Q: The target is a T9SS type A sorting domain-containing protein from Ignavibacteria.

Target sequence: MNFRYITDTLLIAQQIFVQGETNIINEVKGSTEIYSYSLSQNYPNPFNSSTTINFSVHKESDVNLSIYNLLGELISTLVNEQKKPGHYEYEFNASDLSSGIYLYSIKAGSFMKIKKMVLLR

Starting nanobody, numbered sequentially: EVQLVESGGGLVQAGGSLRLSCAASGSTVNGDVTRWYRQAPGKQRELVASIIFGIFPGYVDSVKGRFTISRDNAENTLYLQMNSLKPEDTAVYYCWDQEDPFTGNYYWGQGTQVTVSS

Modelled complex:
Amino acid sequence: MNFRYITDTLLIAQQIFVQGETNIINEVKGSTEIYSYSLSQNYPNPFNSSTTINFSVHKESDVNLSIYNLLGELISTLVNEQKKPGHYEYEFNASDLSSGIYLYSIKAGSFMKIKKMVLLR
Amino acid sequence: EVQLVESGGGLVQAGGSLRLSCAASGSTVNGDVTRWYRQAPGKQRELVASIIFGIFPGYVDSVKGRFTISRDNAENTLYLQMNSLKPEDTAVYYCWDQEDPFTGNYYWGQGTQVTVSS
């Protein structure tokens, strides 16, 4: 009865059956394995002035992505909003920070992770 | 309404140990970022230690190796184990808890006195 995991498959199948009517519709392929919760190591790392942080969201969630110093003081909040399932990429600009180790953390629903990044100026 | 209540302060000889506790009263406390601060007489309140997600601690240099911050997520209790105490550790110790990372609001405790005699 509850076939939400089938909805993406049915949507693809329905698109095939009616492709004579629809033009180009972005394919809605729910590859649920691609959209697990994750927080990747920043790249580049070490970094000089800016770095990219990637994360993924499995289910629609309120997401907070924040940067801290090693004392746990908040440096910046890059994300503080609801996100749909997907893969996301954010740039962190550290132009005003001193060289050192910084922390970045994600909270997405019940998923929580924290990693280190190294600023070398 | 959330209130943070510190306990475990007192008078101790230099070289001694104390364990501070901070418990929340009321409903759910976020607890994602929690900290200990201290304020010595005539000085500004200063950060001592913090812990993120109950698993990633940070310490100011003056207490590294002597103090250990920890959090029991099941009990929603923050701890500060203070070993090898020195007279310069004498202060009122405050716990701090971030209410919500989205709003930036936070709670302070009322403080507990730690006095280290030489």

A: Every structure and outcome here is a computed prediction, not a measurement.

Q: The first candidate has threonine in place of Ile52, lysine in place of Phe53, tyrosine in place of Phe56 and phenylalanine in place of Tyr59, all in the binder's CDR2. On the target, Ile52 touches Tyr68 and Ile114; Phe53 touches Ser105, Ile106 and Met112; Phe56 touches Leu103, Ile114 and Lys116; and Tyr59 grazes Leu71. Could these swaps boost binding?

A: No, predicted binding falls sharply, and no reliable pose emerges. Adding polar and charged groups over a largely hydrophobic surface may be the cause, though no single swap can be blamed.

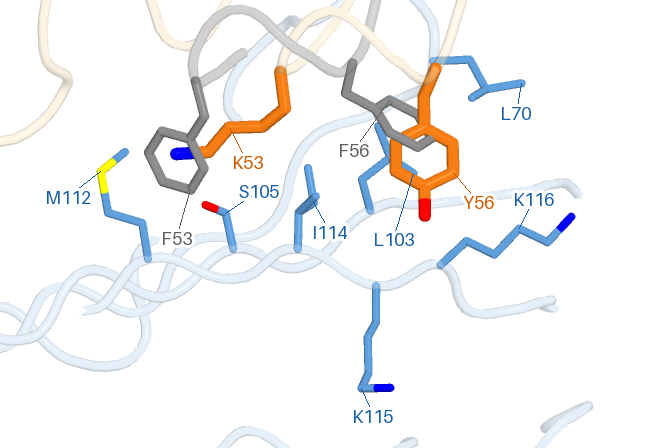
Lysine in place of Phe53 and tyrosine in place of Phe56 near target Leu103, Met112 and Ile114, with old side chains gray, new ones orange and target residues blue. In every panel, a dashed line is a polar contact in that particular model; the discussion ignores those that don't recur across predictions.

Q: Next come tyrosine in place of Phe53, glycine in place of Phe56 and, in CDR3, threonine in place of Gln98 and leucine in place of Phe102. Gln98 has no lasting contact, while Phe102 rests on target Asp62, Val63 and Asn80. Is this favourable or unfavourable?

A: Strongly unfavourable in the prediction, with no dependable placement. Removing rings from two separate patches probably costs too much packing.

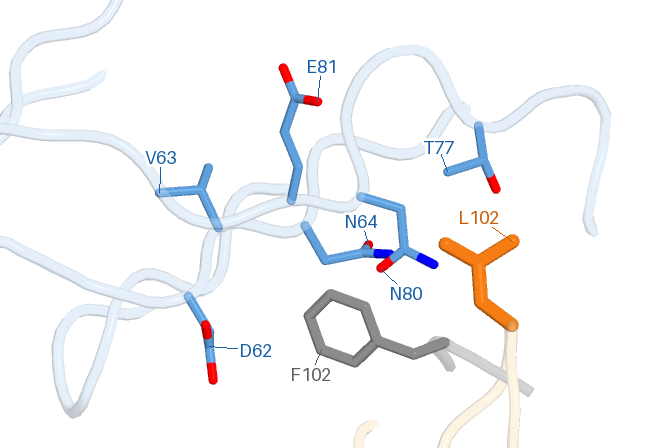
Leucine in place of Phe102, overlaid on the earlier pose near target Asp62, Val63 and Asn80.

Q: Take glycine in place of Ser50, tyrosine in place of Phe53, isoleucine in place of Phe56 and serine in place of Gly58. Ser50 hydrogen-bonds to the backbone of target Leu71, and Gly58 brushes target Leu70. Does this bind more tightly than the running best?

A: No, modelled binding is much weaker. Ser58 takes over the bond to Leu71, but Ile56 misses target Lys116 and the pose shifts. Binder Asp32 loses its salt bridge to target Lys107, and binder Asp100 forms one instead. The replacement contacts apparently do not compensate.

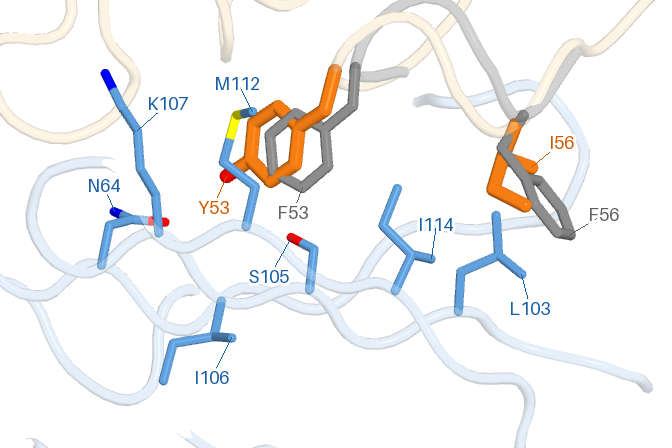
Tyrosine in place of Phe53 and isoleucine in place of Phe56, by target Leu103, Lys107 and Ile114.

Q: In CDR1, Arg35 hydrogen-bonds to the backbone of target Gly72. Would glycine in place of Arg35, glycine in place of Ser50, threonine in place of Phe53 and tyrosine in place of Phe56 help or hurt?

A: They are predicted to hurt badly, leaving the pose uncertain. Glycine has no side chain, so both bonds to the target's loop are forfeited, a plausible contributor.

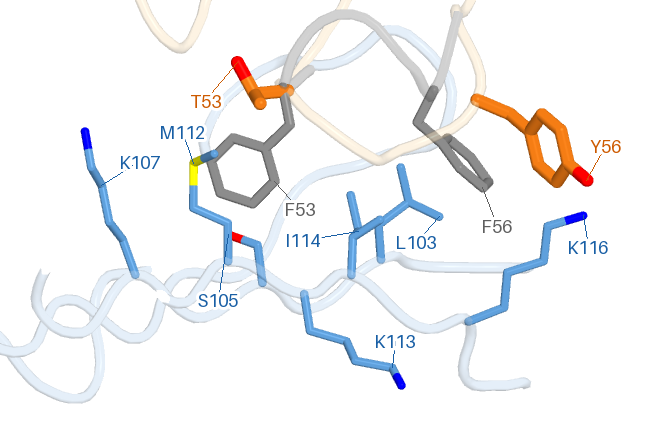
Threonine in place of Phe53 and tyrosine in place of Phe56, overlaid on the earlier pose near target Leu103, Met112 and Ile114.

Q: Could tryptophan in place of Phe53 alone, over target Ser105, Ile106 and Met112, boost binding?

A: No, it is predicted to reduce binding. Trp53 keeps those contacts and adds target Lys113 and Ile114, so lost contact is not the explanation. The double ring may fit less comfortably.

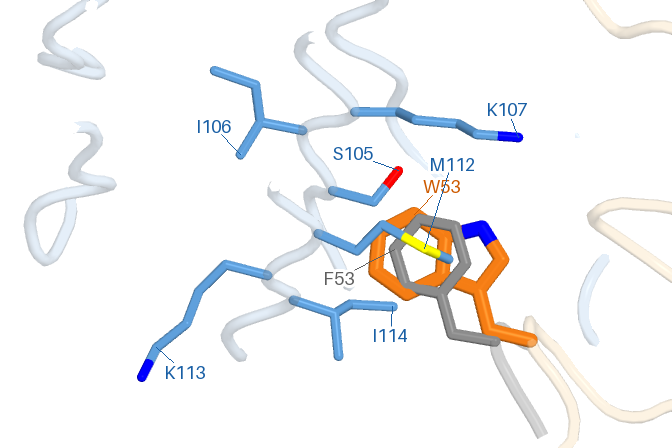
Tryptophan in place of Phe53 against target Ser105, Met112, Lys113 and Ile114.

Q: Is aspartate in place of Ser50, the partner of target Leu71's backbone, favourable or unfavourable?

A: Very unfavourable, as computed, and the complex has no trustworthy pose. Aspartate normally cannot donate a hydrogen bond as serine does, and its charge would sit near target Glu73. Either could matter.

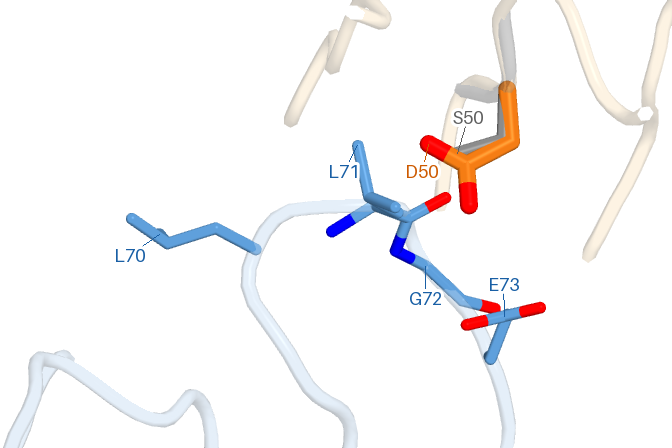
Aspartate in place of Ser50, overlaid on the earlier pose beside target Leu71 and Glu73.

Q: With valine in place of Phe53 and isoleucine in place of Phe56, replacing both rings on the strands around target Ile114, is binding tighter?

A: No, it is expected to be far weaker. Val53 reaches only target Met112, and Ile56 just skims target Leu103. Being hydrophobic seems insufficient without reach.

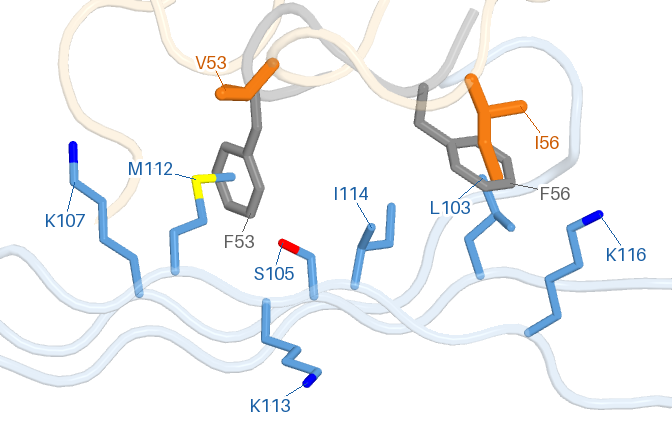
Valine in place of Phe53 and isoleucine in place of Phe56, near target Leu103 and Met112.

Q: Would proline in place of Phe53, at that same Met112 patch, help or hurt?

A: Hurt, heavily, in the prediction, which finds no convincing pose. Proline removes the aromatic surface and may also distort CDR2.

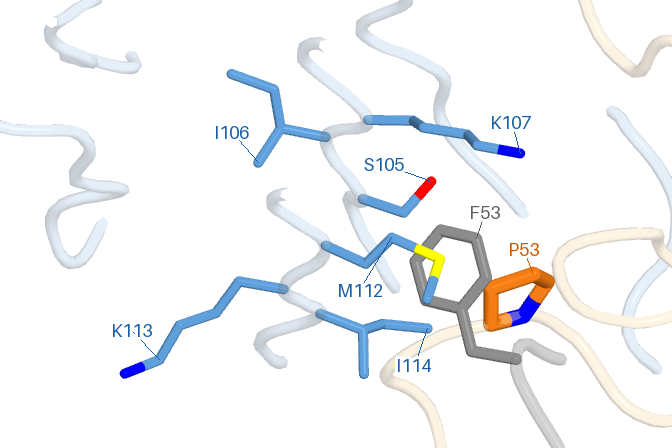
Proline in place of Phe53, overlaid on the earlier pose near target Ser105 and Met112.

Q: Val33 in CDR1 sits against target Tyr68. Could leucine in place of Val33 boost binding?

A: No, it is expected to reduce binding greatly. The pose moves, and Leu33 only grazes target Tyr68 and Gly72. Leucine's differently branched shape may seat poorly here.

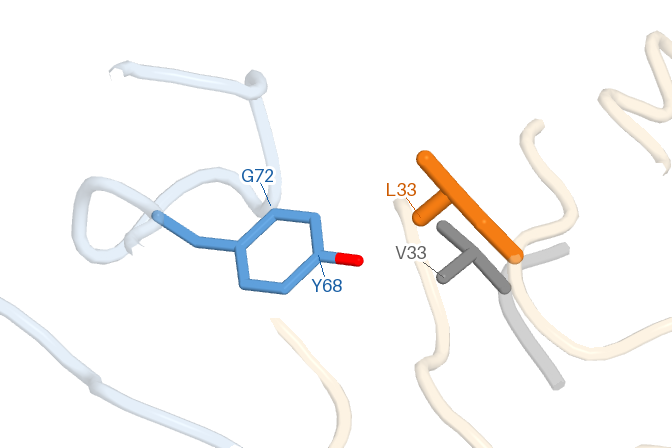
Leucine in place of Val33 near target Tyr68 and Gly72.

Q: Consider methionine in place of Phe53, threonine in place of Phe56, isoleucine in place of Tyr59 and threonine in place of Phe102. That replaces all three contacting phenylalanines and the tyrosine near target Leu71. Favourable or unfavourable?

A: Unfavourable, by prediction. Met53 keeps only target Met112, and Thr56 only target Leu103. Thr102 touches target Asp62 and Asn64, and its backbone bonds to Asn80. New packing by binder Ile55, Asp100 and Pro101 may cushion the loss.

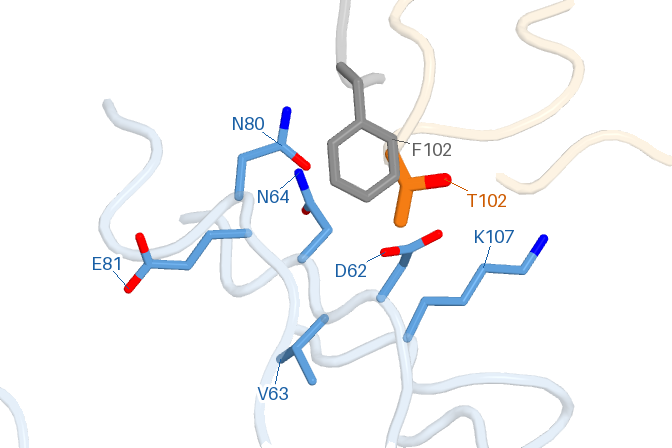
Threonine in place of Phe102 by target Asp62, Asn64 and Asn80.

Q: Phe56 lies on target Leu103, Ile114 and Lys116. With tryptophan in place of Phe56, is binding tighter?

A: Yes, it is predicted to bind more tightly, and this becomes the running best. The partners are unchanged, so the broader ring probably covers the two hydrophobic side chains and the lysine's carbon stem more fully.

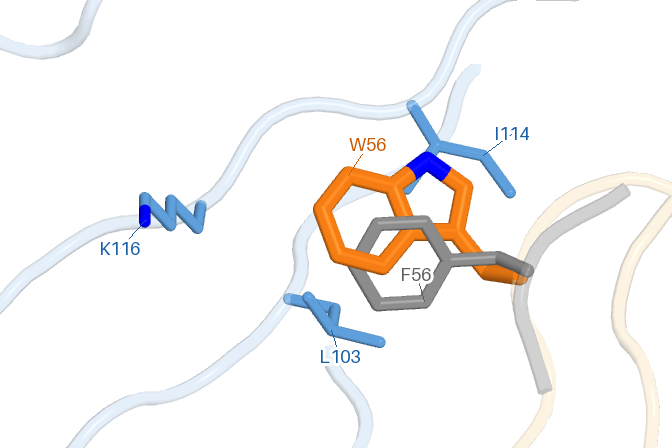
Tryptophan in place of Phe56 against target Leu103, Ile114 and Lys116.

Q: Now Phe53 also reaches target Lys107 and Ile114, Gly58 skims target Leu70 and Leu71, and Phe102 meets target Asp62, Asn80 and Glu81. Would glycine in place of Arg35, valine in place of Phe53, isoleucine in place of Gly58 and tyrosine in place of Phe102 help or hurt?

A: They are expected to hurt severely, and no clear pose results. Losing both the arginine's bond and the ring at 53 could explain it, so tyrosine at 102 cannot be judged.

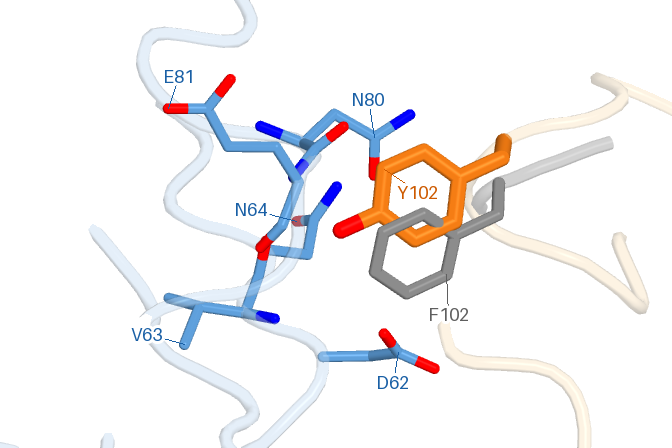
Tyrosine in place of Phe102, overlaid on the earlier pose near target Asp62, Asn80 and Glu81.

Q: Pro101 in CDR3 touches target Asn64, and its backbone bonds to target Asn80. Could glutamate in place of Pro101, with tryptophan in place of Phe53, threonine in place of Trp56 and leucine in place of Gly58, boost binding?

A: No, predicted binding drops steeply, without a credible pose. Trp53 has already fared poorly alone, and threonine presumably leaves much of the Leu103 patch uncovered.

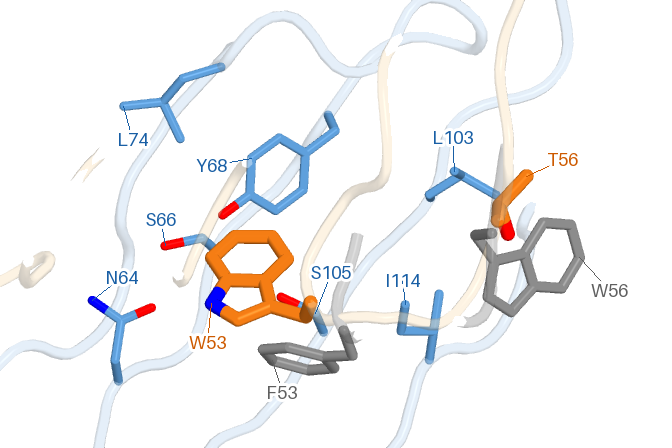
Tryptophan in place of Phe53 and threonine in place of Trp56, overlaid on the earlier pose near target Tyr68, Leu103 and Ile114.

Q: Is leucine in place of Ser50, at the target's loop, together with tyrosine in place of Phe53, on its strands, favourable or unfavourable?

A: Highly unfavourable in the model, with the placement unresolved. Leucine cannot make serine's hydrogen bond and may crowd the loop, though this pair alone cannot establish that.

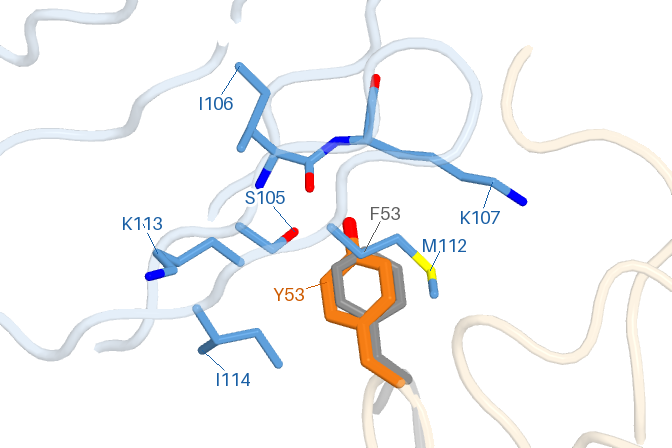
Tyrosine in place of Phe53, overlaid on the earlier pose near target Ser105, Lys107 and Met112.

Q: With leucine in place of Trp56, over target Leu103, and histidine in place of Pro101, beside target Asn64, is binding tighter?

A: No, computed binding is weaker. His101 keeps Asn64 and hydrogen-bonds to target Tyr68, but the backbone bond to Asn80 goes, and Leu56 falls short of target Lys116. Either loss may count.

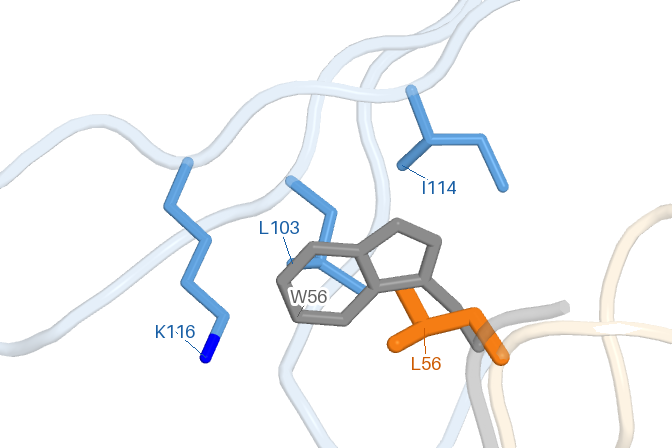
Leucine in place of Trp56 near target Leu103, Ile114 and Lys116.

Q: Ile55 in CDR2 has no stable contact, while Pro101 engages target Asn64 and Asn80. Would leucine in place of Ile55 and isoleucine in place of Pro101 help or hurt?

A: Help, the prediction says, and both join Trp56 in the running best. Leu55 brushes target Ile114, and Ile101 lies against target Asn64 and Lys107. Binder Phe102 gains those two partners as well and takes over the backbone bond to Asn80. CDR3 may settle better without proline, but the credit cannot be divided.

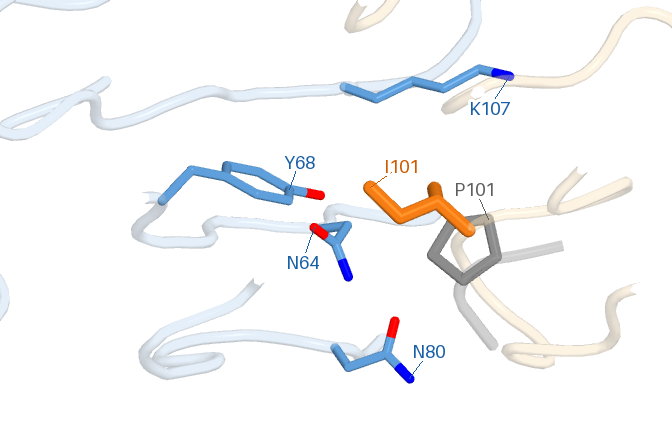
Isoleucine in place of Pro101 among target Asn64, Asn80 and Lys107.

Q: Take tyrosine in place of Val33, isoleucine in place of Leu55, phenylalanine in place of Trp56 and leucine in place of Gln98. The first three touch target Tyr68, Ile114 and the Leu103 patch respectively, and Gln98 has no regular partner. Could this boost binding?

A: No, it is predicted to weaken binding. Tyr33 adds a bond to the backbone of target Gly72, but Phe56 misses target Lys116, Ile55 loses contact, and binder framework residue Leu47 leaves target Leu71. Giving up tryptophan probably contributes.

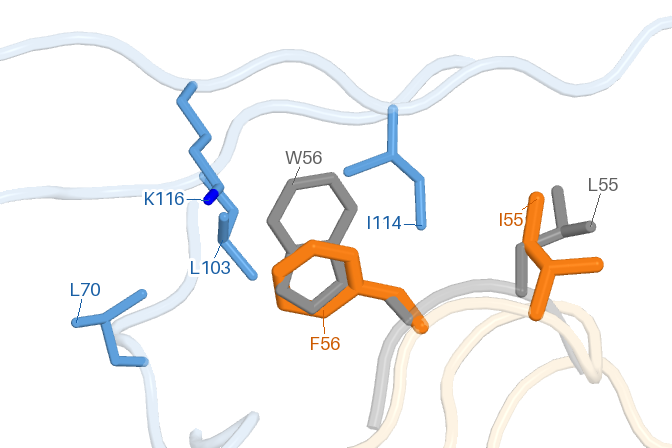
Phenylalanine in place of Trp56 and isoleucine in place of Leu55, near target Leu103, Ile114 and Lys116.

Q: Phe53 covers target Ser105, Ile106, Lys107, Met112 and Ile114. Is tyrosine in place of Phe53, by itself, favourable or unfavourable?

A: Neither; it looks neutral in the prediction, and the running best stands. Tyr53 has the same partners, so the hydroxyl seems tolerated. That suggests the other swaps caused the earlier losses involving Tyr53.

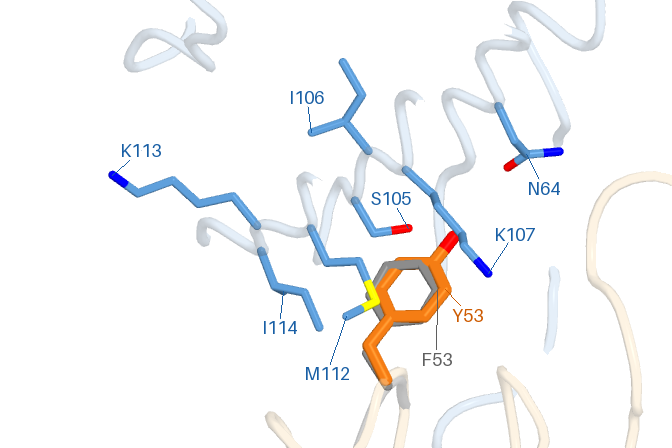
Tyrosine in place of Phe53 against target Ser105, Lys107, Met112 and Ile114.

Q: Consider glutamine in place of Val33, tyrosine in place of Phe53, threonine in place of Pro57 and leucine in place of Gln98. Val33 rests on target Tyr68, Phe53 covers the Met112 patch, and the other two have no consistent contact. Is binding tighter?

A: Yes, modelled binding is tighter, and all four carry forward. Gln33 packs against Tyr68 and also hydrogen-bonds to it, a bond that valine and leucine side chains cannot make. Tyr53 and Trp56 leave target Ile114, while binder Leu55 settles onto target Met112, Lys113 and Ile114. Thr57 and Leu98 remain without lasting contacts. The new bond and repacking are plausible causes, but neither is isolated.

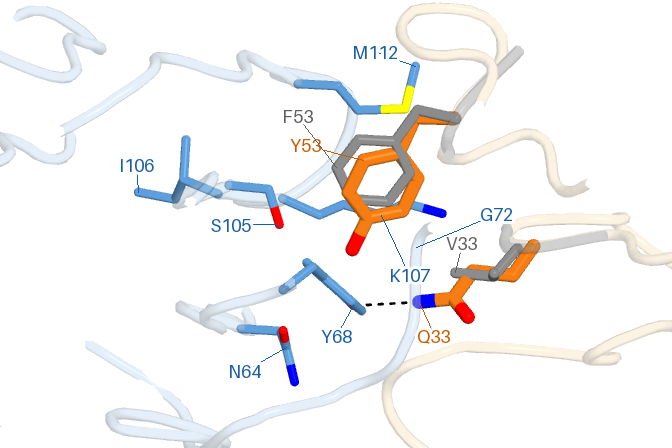
Tyrosine in place of Phe53 and glutamine in place of Val33, by target Tyr68, Lys107 and Met112.

Q: Which design is best overall?

A: That one, carrying Gln33, Tyr53, Leu55, Trp56, Thr57, Leu98 and Ile101. It is predicted to bind far better than the start, with a confidently modelled interface.

Final sequence: EVQLVESGGGLVQAGGSLRLSCAASGSTVNGDQTRWYRQAPGKQRELVASIIYGLWTGYVDSVKGRFTISRDNAENTLYLQMNSLKPEDTAVYYCWDLEDIFTGNYYWGQGTQVTVSS

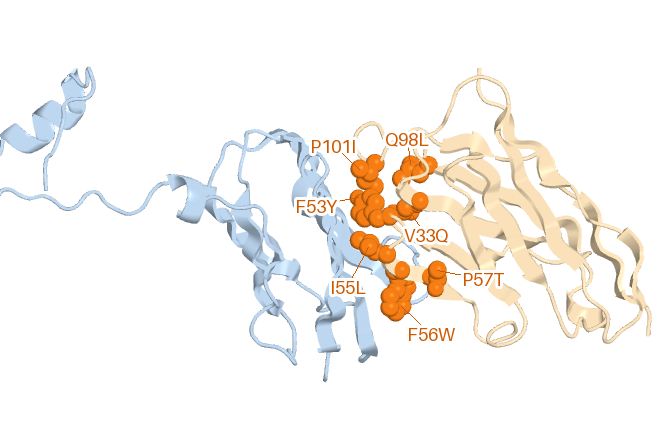
The whole final complex, with the target pale blue, the binder pale orange and side chains that differ from the start as orange spheres.

Q: What does this target want from a binder?

A: The predictions favor hydrophobic CDR2 side chains across the target's strands: isoleucine at 52, phenylalanine or tyrosine at 53, leucine at 55 and tryptophan at 56. Trp56 is the only gain traced to a single swap, and in the final design it also bonds to the backbone of target Leu70.

Polar contacts surround that core. Binder Arg35 and Ser50 bond to the backbone of target Gly72 and Leu71, with binder Leu47 packed alongside. Binder Asp32 pairs with target Lys107, and binder Gln33 with target Tyr68. In CDR3, Ile101 and Phe102 cover the area around target Asn64, although their individual value is untested.

The predictions argue against tryptophan or proline at 53, shrinking the rings at 53 and 56 together, aspartate and probably leucine at 50, and leucine at 33.